# Nanobody design against a DUF1697 domain-containing protein

Target sequence: MKSYIALLRGINISGKNKIIMSELKASFVELGYSEVSTYLNSGNVVFLSDVDDSKVISNTIRLMIKKQFELEIPVFIISQEELKDILNNAPNWWGDNNKEIYDNLIFMFPDLSYGEFYDEVGNPKEEYEKVYHYKNAIFWSFSRKDYKKTNWWSKTASSNVSDKITIRTANTVRKIVGMR

Starting nanobody (numbered sequentially, as is the target): QVQLVESGGGPVEAGGSLRLSCAASGRDFSSYTFAWFRQAPGKEREFLSVLRPGSGSPSIADSVKGRFTMSRDPAKITVYLQMNGLKPEDTAVYYCAAVKRKILHEPDSTEVYFDWGQGTQVTVSS

Folding the sequences together gives this model.
């Protein structure tokens, strides 16, 4: 069995995609996953799977959500080992638990390349924000006071690629990577 | 940036109701996502609800679903938390939070909200 993390995109957002976390957890168990844990209501699920194929796992969960919750929810799947590798490659400016800094990790769904993402959102404003691309993830940080001066604050929320990414804070990813 | 001031807290008997207000000031009220959190003594801040721009329907945390709801009034530039069926475990400082962003990936994380009120105390007696 291998440890996986599911990041659901866009659940429990105001007026849309309501999912009760206890029901979601029970549905994962019914699919045959074990040691299922959820973190927050934003759809962070840690579990064990006998299937070692993130695309198969993602499709299985997406279809279950469609059947049981009647929702079309993008599901990002990453193994715990892959997330640990990504975090071990964090740039030295990321994740220092500084309250003045907003540290993010952007996950790109499999149908989005970094080149496509970059073409759509454009250059970060280097004076105000820092980015570092590693595999299917992008480290992104800026001073909270300067959020309006960044380019990526607005572009990650309103660009044509916003539906093809999911974003978590450094604190969230450190929590979920350590939940096993 | 928006300034937030909560009011309407106070003592209440178990089973009672309160409506908290969050008066917002600043520009672009209609562009902000608002959320309510609470913090009981010795505990972390707990997510209660979020309301996005242009939505009339909030997302409510499972722990208070059916008892709490959230709304905004653009004319009064105010956000509300309606709390019914109050219990002693609802005793906490209640915070209004905001961020000028329509789409949030972690609406229940305190880190995604950049503007916070100072809080209003709710005390529920048995």

All structures and binding outcomes here are computer predictions, not measurements.

## The middle of CDR3 and its surroundings

Round 1 tries Pro107→Phe, and predicted affinity rises. Proline only grazes the target's Asn12, Ile13 and Ser42, whereas phenylalanine packs against all three and Asn41, and its backbone hydrogen-bonds to Ser42. The larger ring probably fills space between these target loops. This variant becomes the current lead.

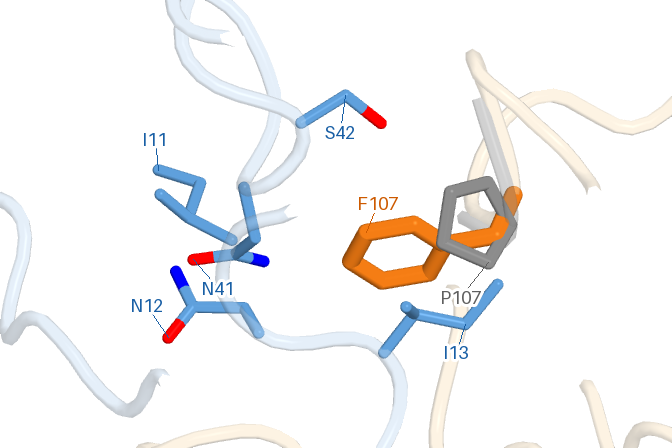
Pro107→Phe near Asn12, Ile13, Asn41 and Ser42, with the old side chain gray, the new one orange and target residues blue. The close-ups each come from a single predicted structure, whose polar contacts are dashed; some don't hold up in repeat predictions, and the text doesn't count them.

In round 2, Ile103→Met is predicted to be tolerated, without benefit. Isoleucine rests against the target's Ser162, while methionine merely brushes Ala157. The lead stays unchanged.

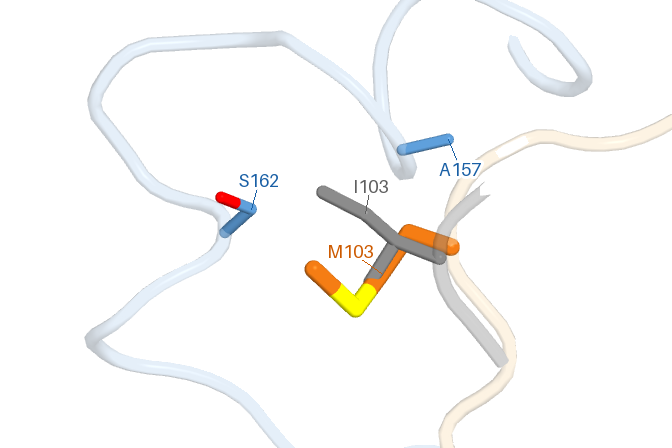
Ile103→Met near the target's Ala157 and Ser162.

Lys102→Gly, in round 3, is expected to reduce affinity and is dropped. Lysine has no stable contact, and glycine hardly reaches the target's Trp153 and Ala157. The cost may lie next door, where the binder's Arg101 loses its hold on target residues Trp153 and Thr156, perhaps because glycine loosens the loop.

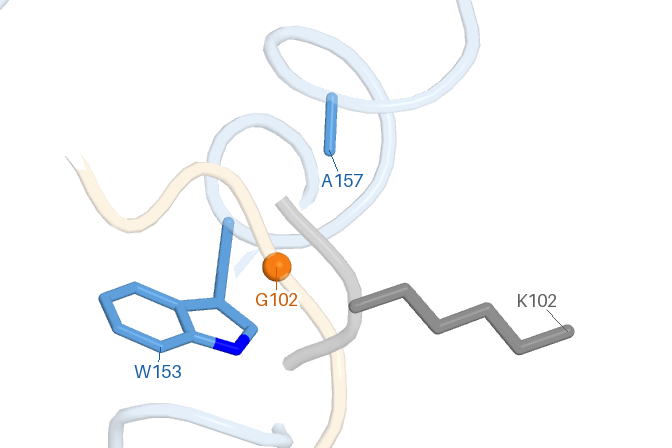
Lys102→Gly near the target's Trp153 and Ala157, with the old binder overlaid on the new pose.

Round 4 combines Pro58→Tyr + Lys100→Trp + Ile103→Met + His105→Glu, and the variant is predicted to bind better. Trp100 keeps lysine's packing on the target's Tyr147 and extends it to Lys148 and Trp153. Glu105 trades histidine's broad packing for a salt bridge to target Arg168 and hydrogen bonds to Thr166 and the Ile167 backbone. Met103 now lies against target Gly10 and Ala157, while Tyr58 in CDR2, like proline, scarcely meets the target. Aromatic packing and charge pairing are plausible contributors, but no single mutation can be credited. All four enter the current lead.

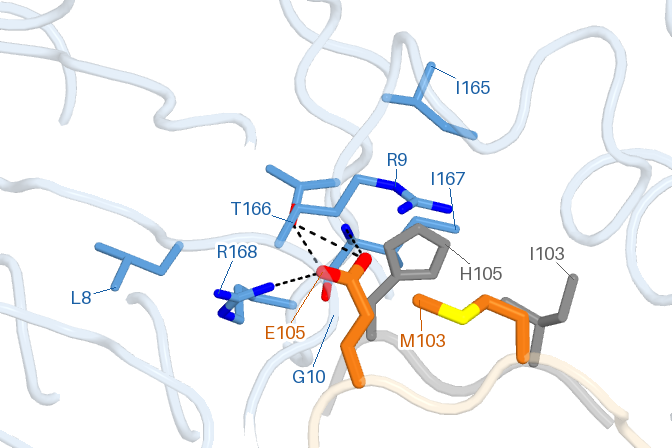
His105→Glu and Ile103→Met near the target's Arg9, Gly10, Thr166, Ile167 and Arg168.

With Arg101→Phe in round 5, predicted affinity falls. Arginine hydrogen-bonds to the target's Thr156 and Trp153 backbone. The phenyl ring can do neither and settles against Ser154, Ala157 and Ser158, a fairly polar patch that may suit it poorly. Arginine stays.

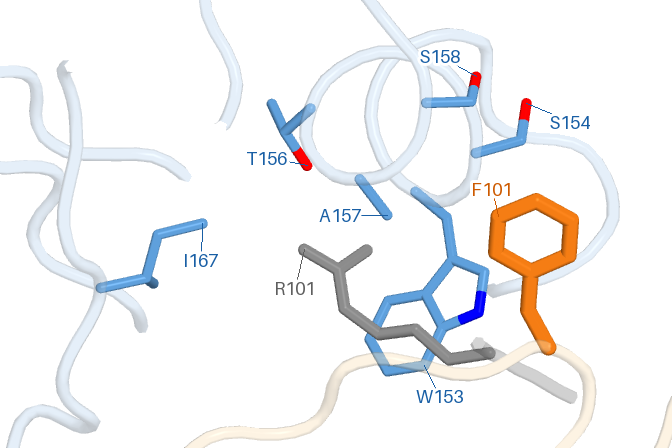
Arg101→Phe near the target's Trp153, Ser154, Thr156, Ala157 and Ser158.

## Aromatic side chains in CDR3

Round 6 tests Phe114→Tyr, which is predicted to be severely damaging. Both rings pack among the target's Tyr102, Phe142, Tyr147 and Trp153, but tyrosine loses contact with Arg144, as does the backbone of the binder's Tyr113. This aromatic pocket may lack room or a polar partner for the hydroxyl. Phenylalanine is retained.

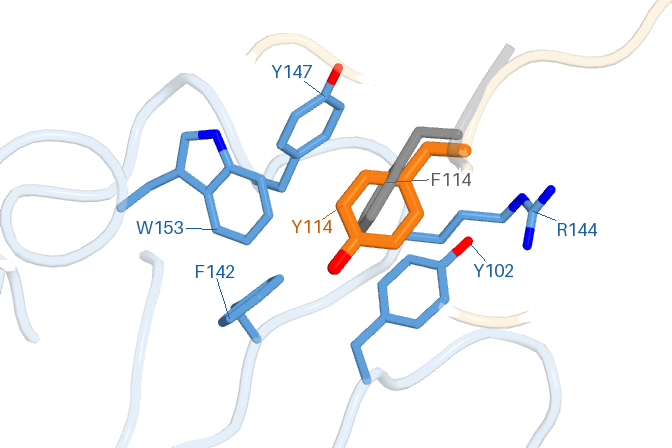
Phe114→Tyr among the target's Tyr102, Phe142, Arg144, Tyr147 and Trp153.

Phe107→Leu is predicted to diminish binding in round 7 and is discarded. Leucine still reaches the target's Ile13 but gives up Asn12 and Asn41. Like proline, it seems too small to span the site.

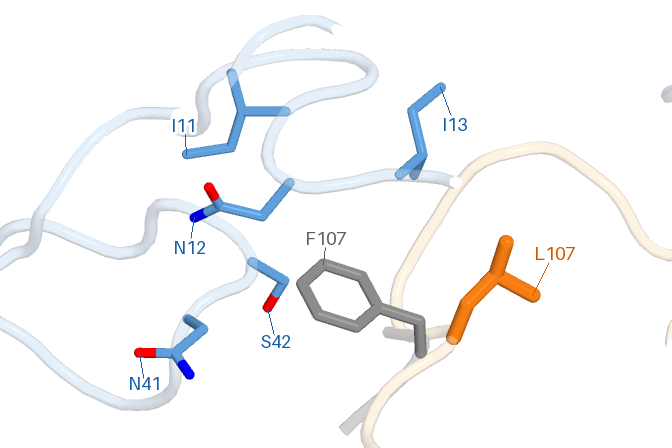
Phe107→Leu near the target's Asn12, Ile13 and Asn41.

## Across the CDR loops

Round 8 makes Arg52→Leu in CDR2, and predicted affinity holds steady. Both side chains pack on the target's Ile13, suggesting that arginine's aliphatic stem matters more than its charge. The lead keeps arginine.

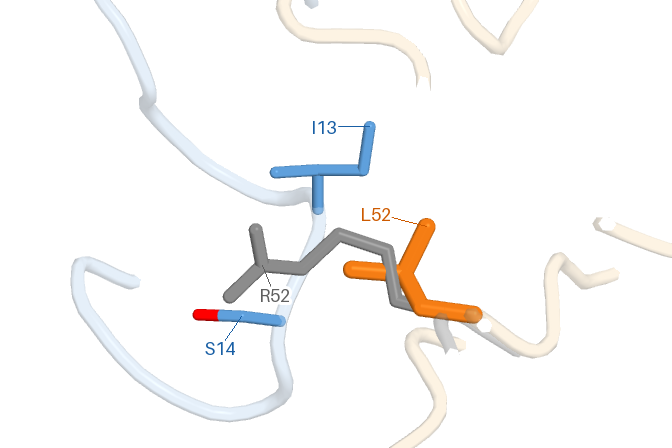
Arg52→Leu near the target's Ile13 and Ser14.

Tyr32→Ser + Arg101→Lys + Phe107→Arg + Tyr113→His, in round 9, is predicted to bind far worse and is rejected. The original residues contact the target's Lys148, Trp153, Ile13 and Arg144, respectively, among others. The variant cannot be placed reliably, so its contacts are unknown. Replacing the ring at 107 with a charge is one suspect, but the effects cannot be separated.

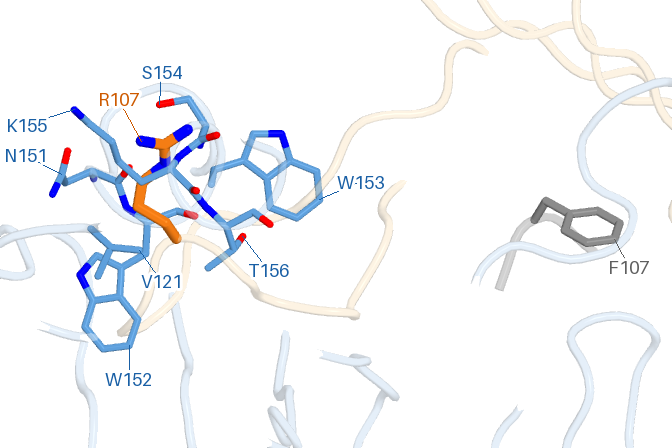
Phe107→Arg, with the variant overlaid on the earlier design's pose and the target's Val121 and Asn151 through Thr156 drawn.

In round 10, Met103→Ala is predicted to be neutral. Alanine keeps methionine's contact with the target's Ala157 and loses Gly10, so bulk appears optional here. Methionine remains.

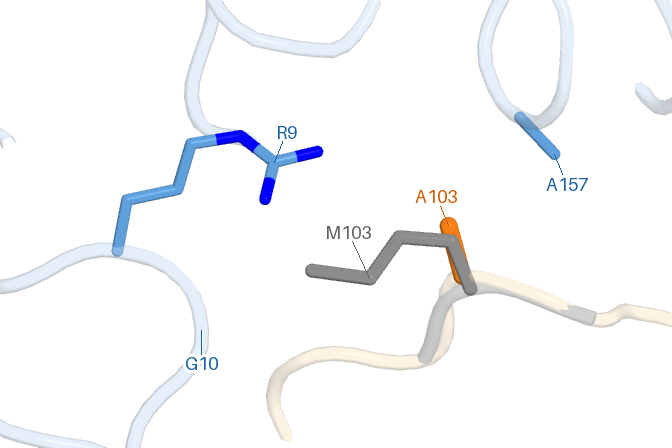
Met103→Ala near the target's Gly10 and Ala157.

Round 11 revisits Lys102→Gly, which is now predicted to boost binding. As in round 3, glycine replaces a lysine with no stable contact, and the binder's Arg101 releases target Trp153 and Thr156. This time, Met103 gains packing on target Ser162, and Ser57 hydrogen-bonds to the target's Ser14 backbone. Perhaps Trp100 now secures the Trp153 region well enough for a flexible loop to pay off, although the contacts do not establish this. Gly102 joins the current lead.

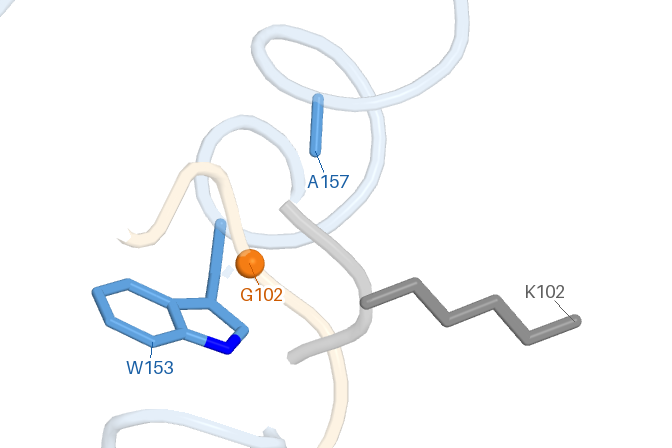
Lys102→Gly near the target's Trp153 and Ala157, with the old binder superimposed on the new pose.

For Tyr32→Pro + Ser59→Met + Glu106→Phe + Asp108→Asn in round 12, predicted affinity falls steeply. Beforehand, these residues hydrogen-bond to the target's Lys148, Asn12, Thr169 and Thr172, and Asn41, respectively. Afterward, no dependable binding arrangement emerges. Disturbing so much polar bonding, including both acids, is a likely cause, and the set is dropped.

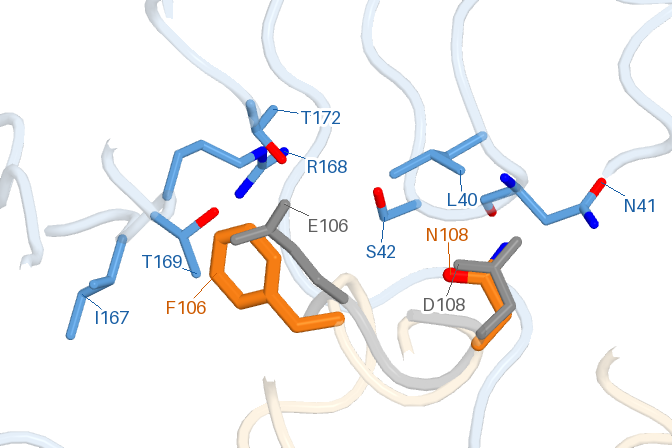
Glu106→Phe and Asp108→Asn near the target's Asn41, Arg168, Thr169 and Thr172, with the variant overlaid on the earlier design's pose.

Round 13 brings Ser57→Trp + Tyr58→Lys + Gly102→His + Asp115→Asn, expected to reduce affinity greatly. Trp57 exchanges serine's hydrogen bond to the target's Ser14 backbone for packing on Ile13 and Ser14, and the binder's Ser59 loses its grip on target Asn12 and Ile13. Lys58 and His102 lose their predecessors' faint contacts, while position 115 still only skims target Tyr147. Tryptophan may crowd CDR2, but blame remains uncertain. None is kept.

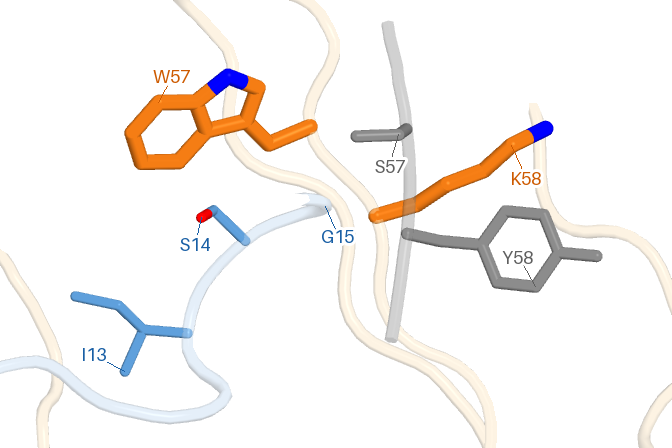
Ser57→Trp and Tyr58→Lys near the target's Ile13, Ser14 and Gly15.

## Around the target's Ile13 and Arg168

Leu104→Ile leaves predicted affinity essentially unchanged in round 14. Both isomers pack on the target's Ile13, and isoleucine also reaches Trp153 without evident benefit. Leucine stays.

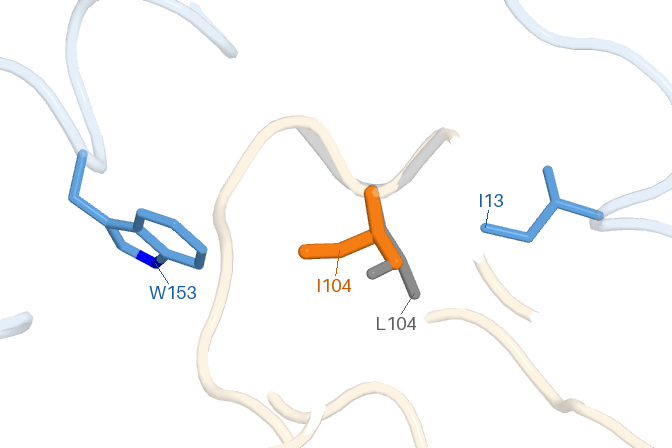
Leu104→Ile near the target's Ile13 and Trp153.

In round 15, Glu105→Leu is predicted to be damaging. Leucine packs on the target's Thr166 and Ile167 but forfeits the Arg168 salt bridge and the hydrogen bonds to Gly10, Thr166 and Ile167. Hydrophobic contact seems a poor substitute along this strand, so glutamate is retained.

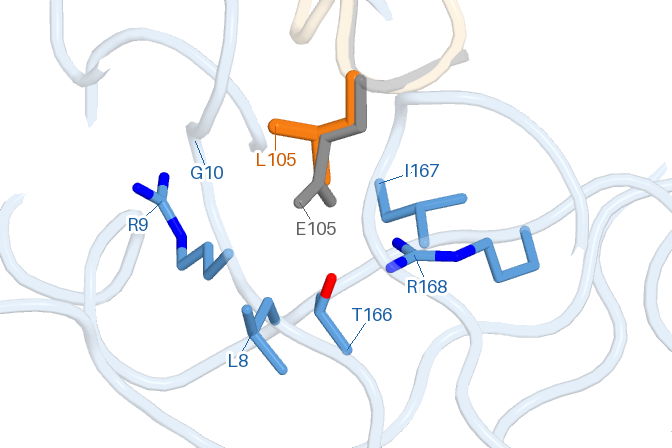
Glu105→Leu near the target's Gly10, Thr166, Ile167 and Arg168.

Glu106→Ala, in round 16, is predicted to diminish binding sharply. Glutamate packs against the target's Arg168 and Thr172 and hydrogen-bonds to Thr172 and the Thr169 backbone; alanine just grazes Ser42. A new salt bridge from the binder's Glu105 to target Arg9 does not compensate. The carboxylate at 106 appears to be an anchor, and it stays.

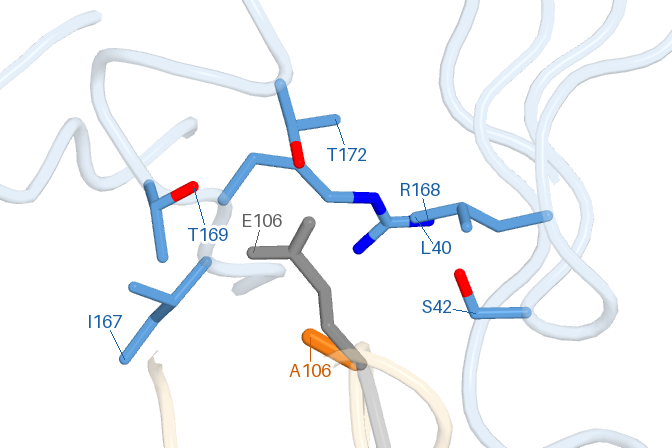
Glu106→Ala near the target's Ser42, Arg168, Thr169 and Thr172.

Round 17 tries Arg52→Lys, which is predicted to be tolerated with no gain. Lysine preserves packing on the target's Ile13 and adds Ser14. As with leucine, an aliphatic stretch seems sufficient, and the lead is unchanged.

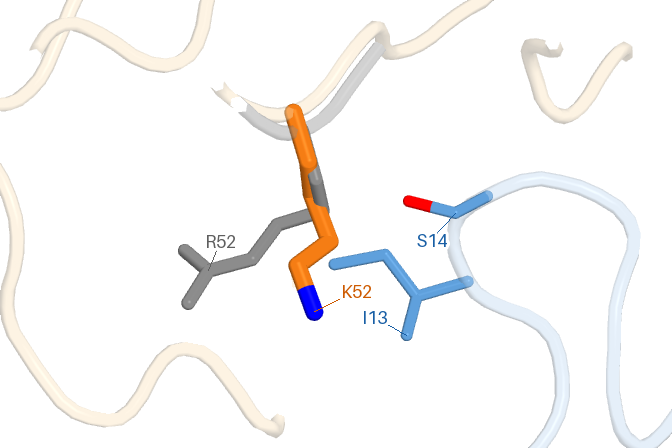
Arg52→Lys near the target's Ile13 and Ser14.

## What this target wants from a binder

The best design is the round 11 lead, carrying Pro58→Tyr + Lys100→Trp + Lys102→Gly + Ile103→Met + His105→Glu + Pro107→Phe. It is predicted to bind far better than the starting nanobody, with a confidently modelled interface.

Final sequence: QVQLVESGGGPVEAGGSLRLSCAASGRDFSSYTFAWFRQAPGKEREFLSVLRPGSGSYSIADSVKGRFTMSRDPAKITVYLQMNGLKPEDTAVYYCAAVWRGMLEEFDSTEVYFDWGQGTQVTVSS

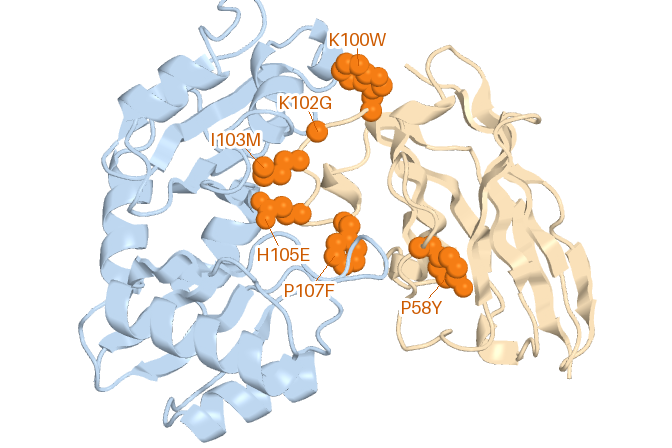
The final complex, with the target pale blue, the binder pale orange and side chains that differ from the start as orange spheres.

The predictions favor an interface carried by CDR3, with aromatic and acidic side chains. Phe114 suits the pocket lined by the target's Tyr102, Phe142, Tyr147 and Trp153, and Phe107 spans target Asn12, Ile13 and Asn41. Trp100 covers target Tyr147 and Trp153, though it was never tested alone. Glu105 pairs with target Arg168, and Glu106 bonds to target Thr169 and Thr172. The binder's Asp108 and Glu111 add hydrogen bonds whose individual worth is untested.

Binder positions 52, 103 and 104 accept the aliphatic or long-stemmed alternatives tried, while glycine at 102 is favored only after the round 4 mutations. The predictions argue against a hydroxyl at 114, smaller side chains at 107, phenylalanine at 101, nonpolar replacements for either glutamate at 105 and 106 and, more tentatively, bulk at 57 and 59.